# Substitutions in a nanobody against an archease domain-containing protein

The target is an archease domain-containing protein from Saccharopolyspora rectivirgula.

Target sequence: MSEGFRLLPHTADVRFEAWGPTREACLAQAVRAFTATFAEVSGAHPDQRRSVVLDAEQDEQLLLAALDELVFLLDTEDAVPVDVSAERTDGGALLQLWTTSVRVLRSTGAAPKAVSLHGLQFSRENDEWRCSVTLDV

Starting nanobody, numbered sequentially: QVQLQESGGGLVQAGGSLRLSCAASAAIFKNYAMGWYRQAPGKERAAAAAAAPDGSTIAADSVKGRFTISRDNAKNTVYLQMNSLKPEDTAVYYCAAIRPGPATLAYWGQGTQVTVSS

Backbone model:
Amino acid sequence: MSEGFRLLPHTADVRFEAWGPTREACLAQAVRAFTATFAEVSGAHPDQRRSVVLDAEQDEQLLLAALDELVFLLDTEDAVPVDVSAERTDGGALLQLWTTSVRVLRSTGAAPKAVSLHGLQFSRENDEWRCSVTLDV
Amino acid sequence: QVQLQESGGGLVQAGGSLRLSCAASAAIFKNYAMGWYRQAPGKERAAAAAAAPDGSTIAADSVKGRFTISRDNAKNTVYLQMNSLKPEDTAVYYCAAIRPGPATLAYWGQGTQVTVSS
């Protein structure tokens, strides 16, 4: 056979780790890492600020919800965070997300379609907060 | 810079009516349950009424029959019609967009004051 085609499985994933001295600092770094996996953020100007309250009983639920919201904003509005702050609340965390259009950023990788539950971790170890995240691209 | 924009609050005499409005982005309105919460002086914020994207609604017992929530999908706006107002309805009313998931995720408006005089 001198011609044909084959389908290849789509298995590429992107992973990151983030850390900080508080849960909220680590969560903020995870938000920064999200955009950094596929776009250059240096010098970007935000065009919108969004305030979101996360309430959860477990820390991994807060992380997953924050990152799922970033995927949602990218999918529905072409919006990505270029700056973030996070603060503790009684029920979880308050995020401020400064977003811009992904279309004005230089692409450096494949945009994520989902957050994987496989290997998702968010915990305090030795006076430091750490998370591990896998993104399906 | 505001994802949710409330309007319609004010001062009204007992027995009167007010209609609150809350506009949201199309993405939020389409995918989130929209609701009204209120916080009276010295009290915790409490749900008053909510409408899911599928059109189902709920209301707190304290306002059932007096408050009606509705959605205008063309304007991405939710309304709270408040009838037979009582002084105990005096509160700051907040529009909220809520999505359950791994955590409860909420966007909140700035609030609008409703004051019911006797």
């Amino acid at each position: 056979m001198s011609e044909g085609f084959r389908l290849l499985p789509h298995t590429a994933d992107v992973r990151f780790e983030a850390w900080g001295p508080t849960r909220e600092a680590c969560l903020a770094q995870a938000v920064r890492a999200f955009t950094a996996t596929f776009a250059e953020v240096s010098g970007a100007h935000p065009d919108q600020r969004r305030s979101v309250v996360l309430d959860a009983e477990q820390d991994e639920q807060l992380l997953l919800a924050a990152l799922d919201e970033l995927v949602f904003l990218l999918d529905t509005e072409d919006a990505v965070p270029v700056d973030v702050s996070a603060e503790r609340t009684d029920g979880g965390a308050l995020l401020q997300l400064w977003t811009t259009s992904v279309r004005v950023l230089r692409s450096t990788g494949a945009a994520p379609k989902a957050v994987s539950l496989h290997g998702l971790q968010f915990s305090r170890e030795n006076d430091e907060w750490r998370c591990s995240v896998t993104l399906d691209v | 810079q505001v994802q949710l924009q409330e309007s319609g609050g004010g001062l009204v005499q007992a027995g009167g009516s007010l209609r609150l409005s809350c506009a949201a982005s199309a993405a939020i309105f389409k995918n989130y349950a929209m609701g009204w919460y209120r916080q009276a002086p010295g009290k915790e914020r409490a749900a008053a009424a909510a409408a899911a994207p599928d059109g189902s609604t709920i209301a707190a017992d304290s306002v059932k029959g007096r408050f009606t929530i509705s959605r205008d999908n063309a304007k991405n706006t939710v309304y709270l019609q408040m009838n037979s107002l009582k002084p105990e309805d005096t509160a700051v009313y907040y529009c909220a967009a809520i999505r359950p998931g791994p955590a409860t995720l909420a966007y909140w408006g700035q609030g609008t004051q409703v004051t019911v005089s006797s």

All structures and outcomes here come from computation, not measurement.

## Trial 1: Y32H and Y107I

Both binder tyrosines hydrogen-bond to target E69. Y32 (CDR1) also touches target F72, and Y107 (CDR3) lies against target S51 and V52. Binding-wise, the variant is predicted to be severely impaired. It has no reliable pose; losing both bonds to E69 is a possible cause.

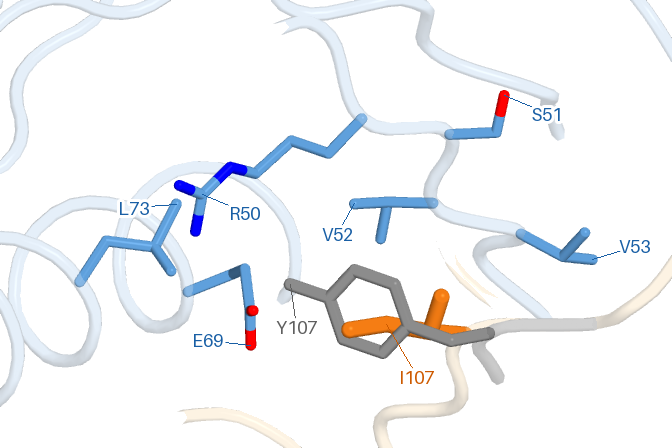
Y107I, with the old side chain gray, the new one orange, and target residues including S51, V52 and E69 blue. These views use one predicted model apiece and draw its polar contacts as dashes; the discussion ignores those that don't recur across predictions.

## Trial 2: P102N and L105I

In CDR3, P102 rests on target helix residues Q61, L64 and A65, while L105 touches target V52, L54 and E69. The prediction for this pair is strongly affinity-reducing. No convincing complex forms, perhaps because a polar asparagine or a β-branched isoleucine disturbs the loop's fit.

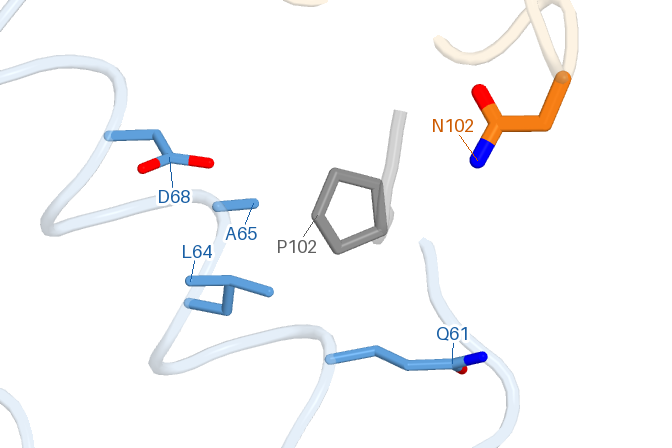
P102N overlaid on the earlier pose, near target Q61, L64 and A65.

## Trial 3: Y32V and T104Y

Y32 contacts target E69 and F72, and T104 (CDR3) pairs backbone to backbone with target D55. The expected effect on binding, judged against the running best, is a large reduction. Placement is uncertain. Valine cannot keep the E69 hydrogen bond, but either substitution could be responsible.

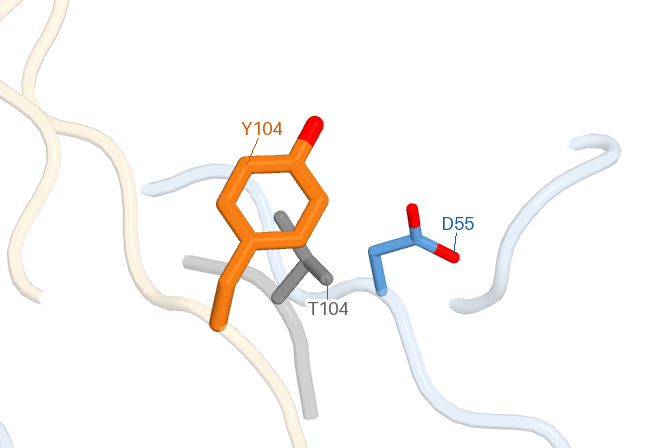
T104Y beside target D55.

## Trial 4: A106T and Y107S

A106 (CDR3) makes a backbone hydrogen bond with target V53, next to Y107's contacts with target S51, V52 and E69. In this variant, modelled binding is much weaker than in the running best. No dependable pose emerges. Serine is probably too short to stand in for the tyrosine, though threonine may contribute.

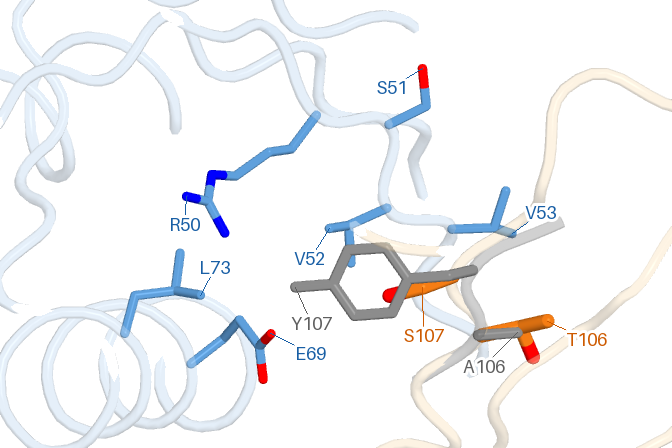
Y107S and A106T near target V52, V53 and E69.

## Trial 5: R99P and L105F

R99 (CDR3) forms a salt bridge with target E69, which L105 also touches. The pair is likely a major setback. The binder finds no settled position. Proline removes the charge and restricts the backbone, and phenylalanine may crowd the site.

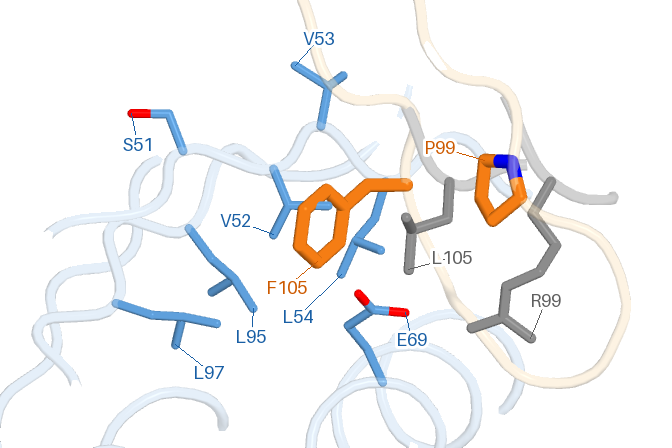
L105F and R99P overlaid on the earlier pose, near target V52, L54 and E69.

## Trial 6: P102L and T104S

P102 sits on the target helix, and T104 bonds to the backbone of target D55. The predicted interface after these substitutions is far less stable. Without a trustworthy pose I can only guess that losing both proline's ring and threonine's branch loosens the loop.

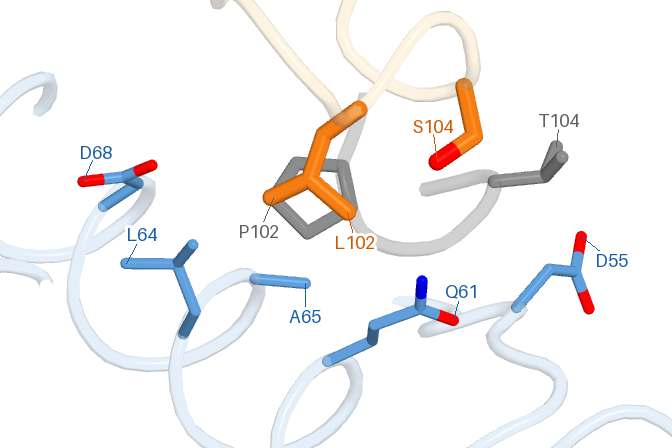
P102L and T104S near target D55, Q61 and L64.

## Trial 7: Y32G and R99S

Y32 and R99 both make polar contacts with target E69. Binding-wise, the variant is expected to be badly impaired. Its pose is unresolved, plausibly because neither small replacement can reach that glutamate.

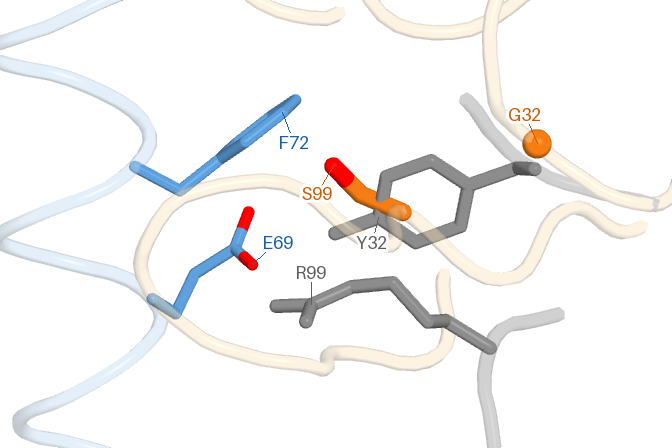
Y32G and R99S overlaid on the earlier pose, near target E69 and F72.

## Trial 8: P100D and A106Y

Still in the starting design, P100 (CDR3) has no consistent target contact, and A106 offers just its backbone bond to target V53. The computed verdict is affinity-enhancing, and both substitutions carry forward.

Y106 keeps that bond and adds packing against target V53 and D55. D100 makes no lasting contact, and binder A27 leaves target E77. A ring covering the target strand could explain the gain, but so could an indirect effect of D100 on the loop.

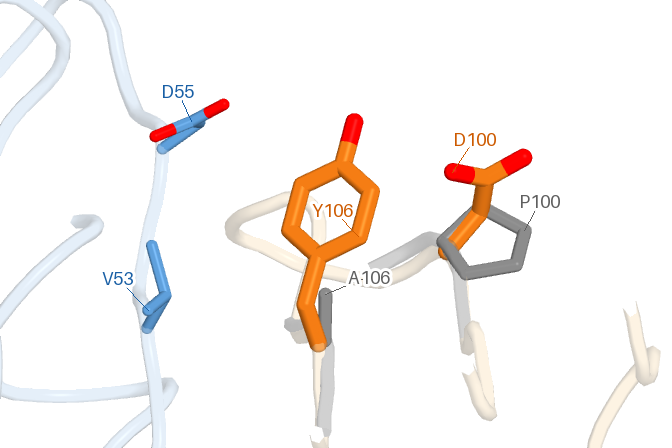
A106Y and P100D with target V53 and D55.

## Trial 9: Y32T and Y107I

The two tyrosines hydrogen-bond to target E69, with Y32 also on target F72 and Y107 on target V52. Against the running best, the predicted effect on binding is a reduction.

T32 loses contact and I107 retains only V52. Binder N31 and Y106 also lose packing, while Q3 and A27 gain contacts with target S51 and E77. Those gains apparently cannot offset the lost packing and E69 bonds.

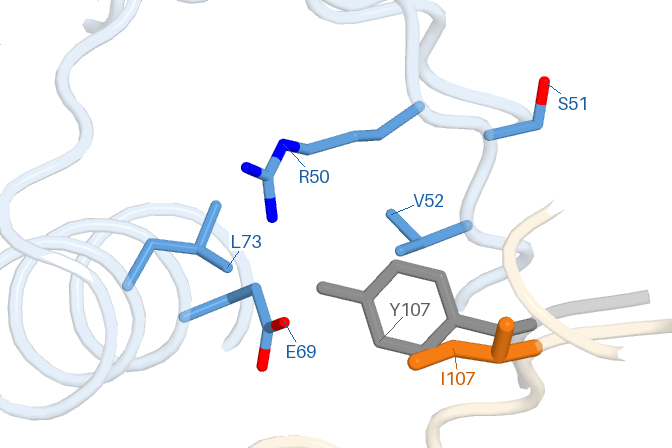
Y107I near target V52 and E69.

## Trial 10: A27P and P102I

A27 (CDR1) now touches target T76, and P102 lies on target Q61, L64 and A65. Modelled binding is about as strong as in the running best, so neither is kept.

P27 meets target E77, I102 only grazes Q61 and L64, and binder R99 gains a salt bridge to target D68. Gains and losses may cancel.

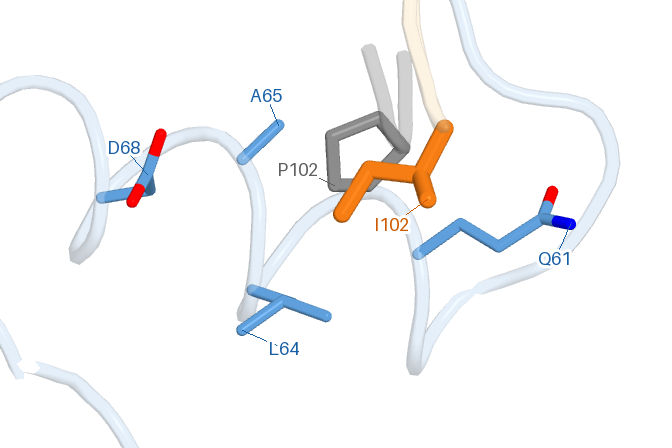
P102I near target Q61, L64 and D68.

## Trial 11: R99Y and L105I

R99 pairs with target E69, and L105 sits between that residue and the target strand. This is likely a large setback. There is no credible pose to inspect, but removing a positive charge beside an acidic helix is a reasonable suspect.

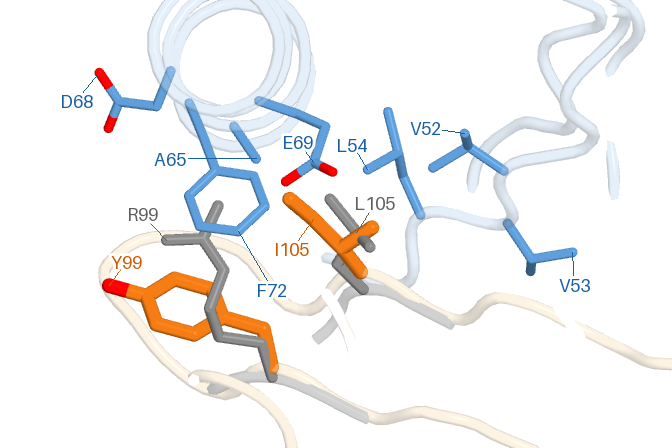
L105I and R99Y overlaid on the earlier pose, near target L54, D68 and E69.

## Trial 12: R99H and L105F

These replace the same salt-bridging arginine and the leucine on target V52, L54 and E69. The computed interface is much less stable. Docking is again uncertain. Histidine, shorter and mostly neutral, probably replaces arginine poorly, although phenylalanine's share is unknown.

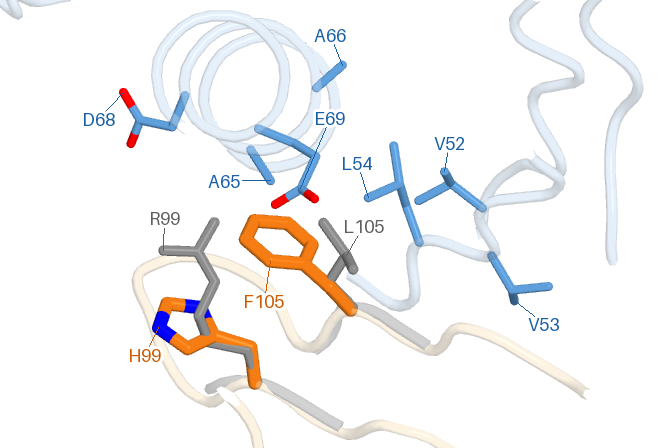
L105F and R99H overlaid on the earlier pose, near target V52, L54 and E69.

## Trial 13: N31Y and L105R

N31 (CDR1) touches target F72, and L105 touches target V52, L54 and E69. Binding-wise, the variant is predicted to be improved, and it becomes the running best.

Y31 spans target F72 and T76. R105 keeps leucine's contacts, adds target A65, and forms salt bridges with target D68 and E69, while binder R99 switches from E69 to D68. Arginine plausibly suits this spot because its hydrocarbon stem covers the nonpolar strand residues while its tip reaches the helix's acids. Y31 may share the credit.

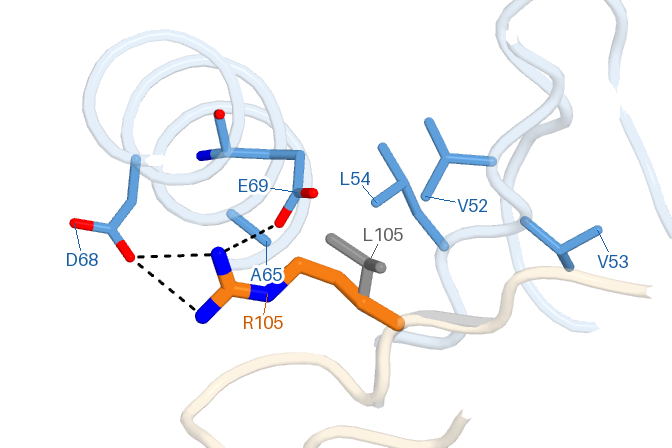
L105R among target V52, L54, D68 and E69.

## Trial 14: A27L and P102Y

A27 rests against target E77, and P102 against target Q61 and L64. The prediction here is sharply affinity-reducing. No reliable complex results; one or both larger side chains may not fit against the helical surface.

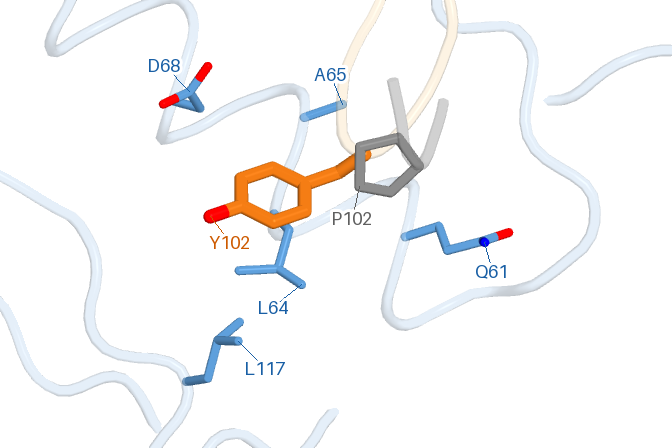
P102Y near target Q61, L64 and D68.

## Trial 15: Y32K and Y106T

Y32 contacts target E69 and F72, and Y106 covers target V53 and D55. The expected effect on binding is a large reduction.

K32 still touches F72 and forms a salt bridge with E69. T106 keeps the backbone bond but loses the ring's packing. These contacts do not explain so large a drop, though lysine might compete with the binder's arginines around E69.

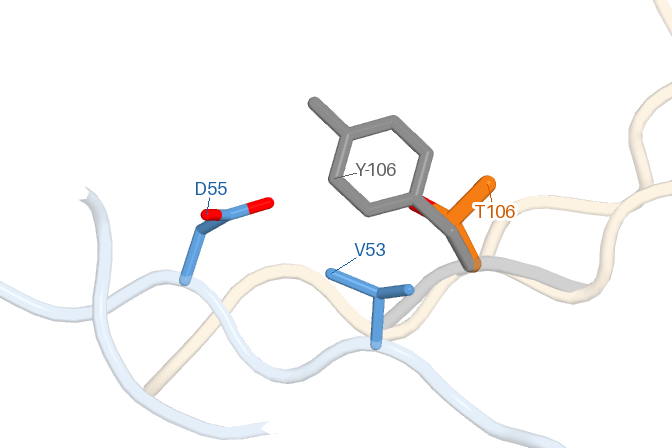
Y106T beside target V53 and D55.

## Trial 16: Y32S and A103G

Y32 engages target E69 and F72, while A103 (CDR3) touches target A56. Modelled binding is stronger than in the running best, and both substitutions are kept.

S32 has no persistent contact, and G103 just brushes target D55, A56, Q61 and A65. Binder P102 leaves Q61, but R99 regains its E69 salt bridge and R105 hydrogen-bonds to the A65 backbone. Serine may make room for R99, or glycine may let the loop settle differently.

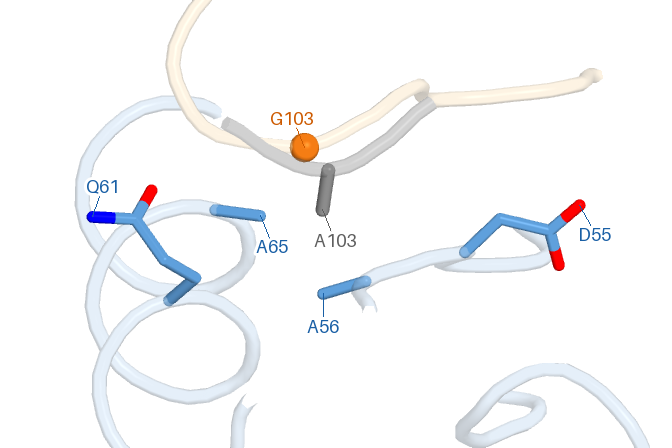
A103G near target D55, A56, Q61 and A65.

## Trial 17: T104R and Y106G

T104 and Y106 make backbone bonds to target D55 and V53 respectively, and Y106 also leans on D55. The pair is likely a wash and is not carried forward.

Both backbone bonds survive, suggesting that at this stage the strand pairing matters more than these side chains.

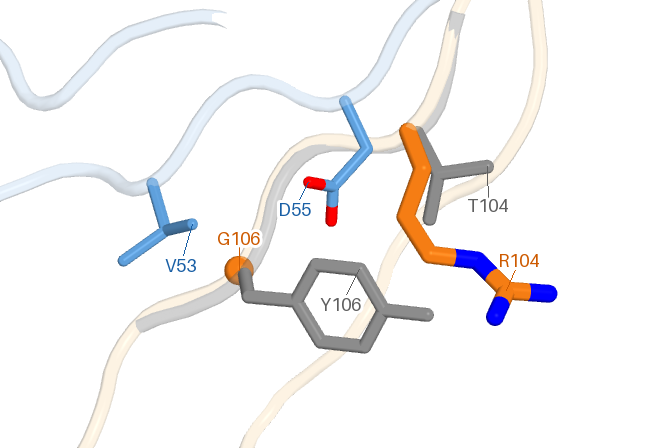
Y106G and T104R beside target V53 and D55.

## Trial 18: A27I and R99L

A27 touches target E77, while R99 pairs with target E69 and lies against target F72. The predicted interface afterwards is far less stable. No clear pose remains. Leucine cannot form the salt bridge, and isoleucine may be too bulky at position 27.

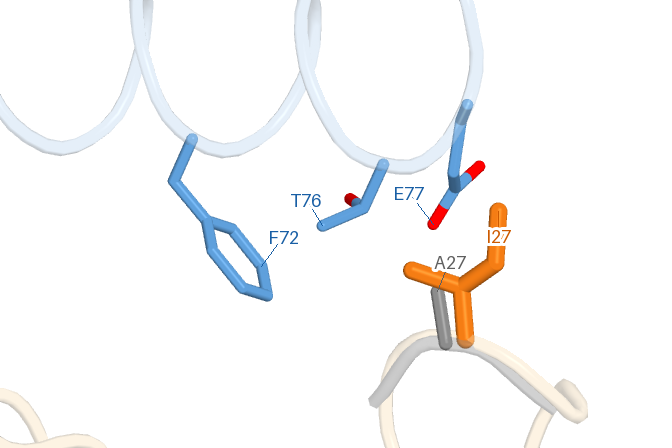
A27I overlaid on the earlier pose, near target F72, T76 and E77.

## The overall best and what the predictions favor

The best design comes from trial 16 and carries N31Y, Y32S, P100D, A103G, L105R and A106Y. It has a confidently modelled interface and is predicted to bind far better than the start.

Final sequence: QVQLQESGGGLVQAGGSLRLSCAASAAIFKYSAMGWYRQAPGKERAAAAAAAPDGSTIAADSVKGRFTISRDNAKNTVYLQMNSLKPEDTAVYYCAAIRDGPGTRYYWGQGTQVTVSS

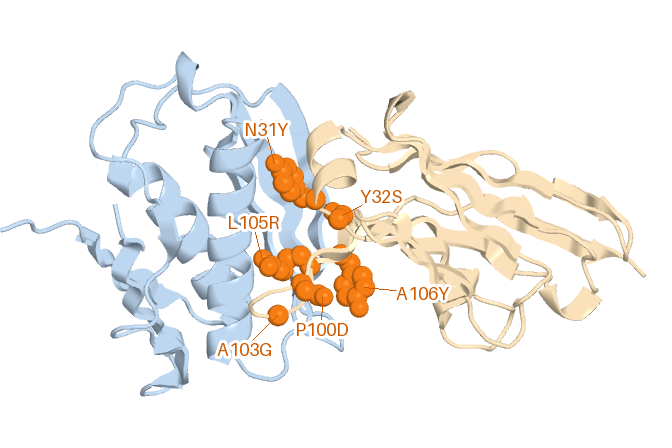
The final complex, with the target pale blue, the binder pale orange and side chains that differ from the start as orange spheres.

Every trial changes two residues, so preferences at single positions are inferences. The predictions favor a CDR3 that pairs its backbone at 104 and 106 with target D55 and V53, while presenting arginines at 99 and 105 to the acidic patch at target D68 and E69. They also favor tyrosine at binder 107 to reach target V52 and E69, and possibly an aromatic at 31 over target F72 and T76. With R105 present, small residues at binder 32 and 103 do well together.

Avoid replacing binder R99 or Y107, since every variant that does so fares worse. Isoleucine or phenylalanine at 105 and bulky residues at 27 also appear only in losing designs, and no replacement of P102 brings a gain. Finally, a new salt bridge is not enough by itself: K32 makes one in a variant predicted to bind much worse.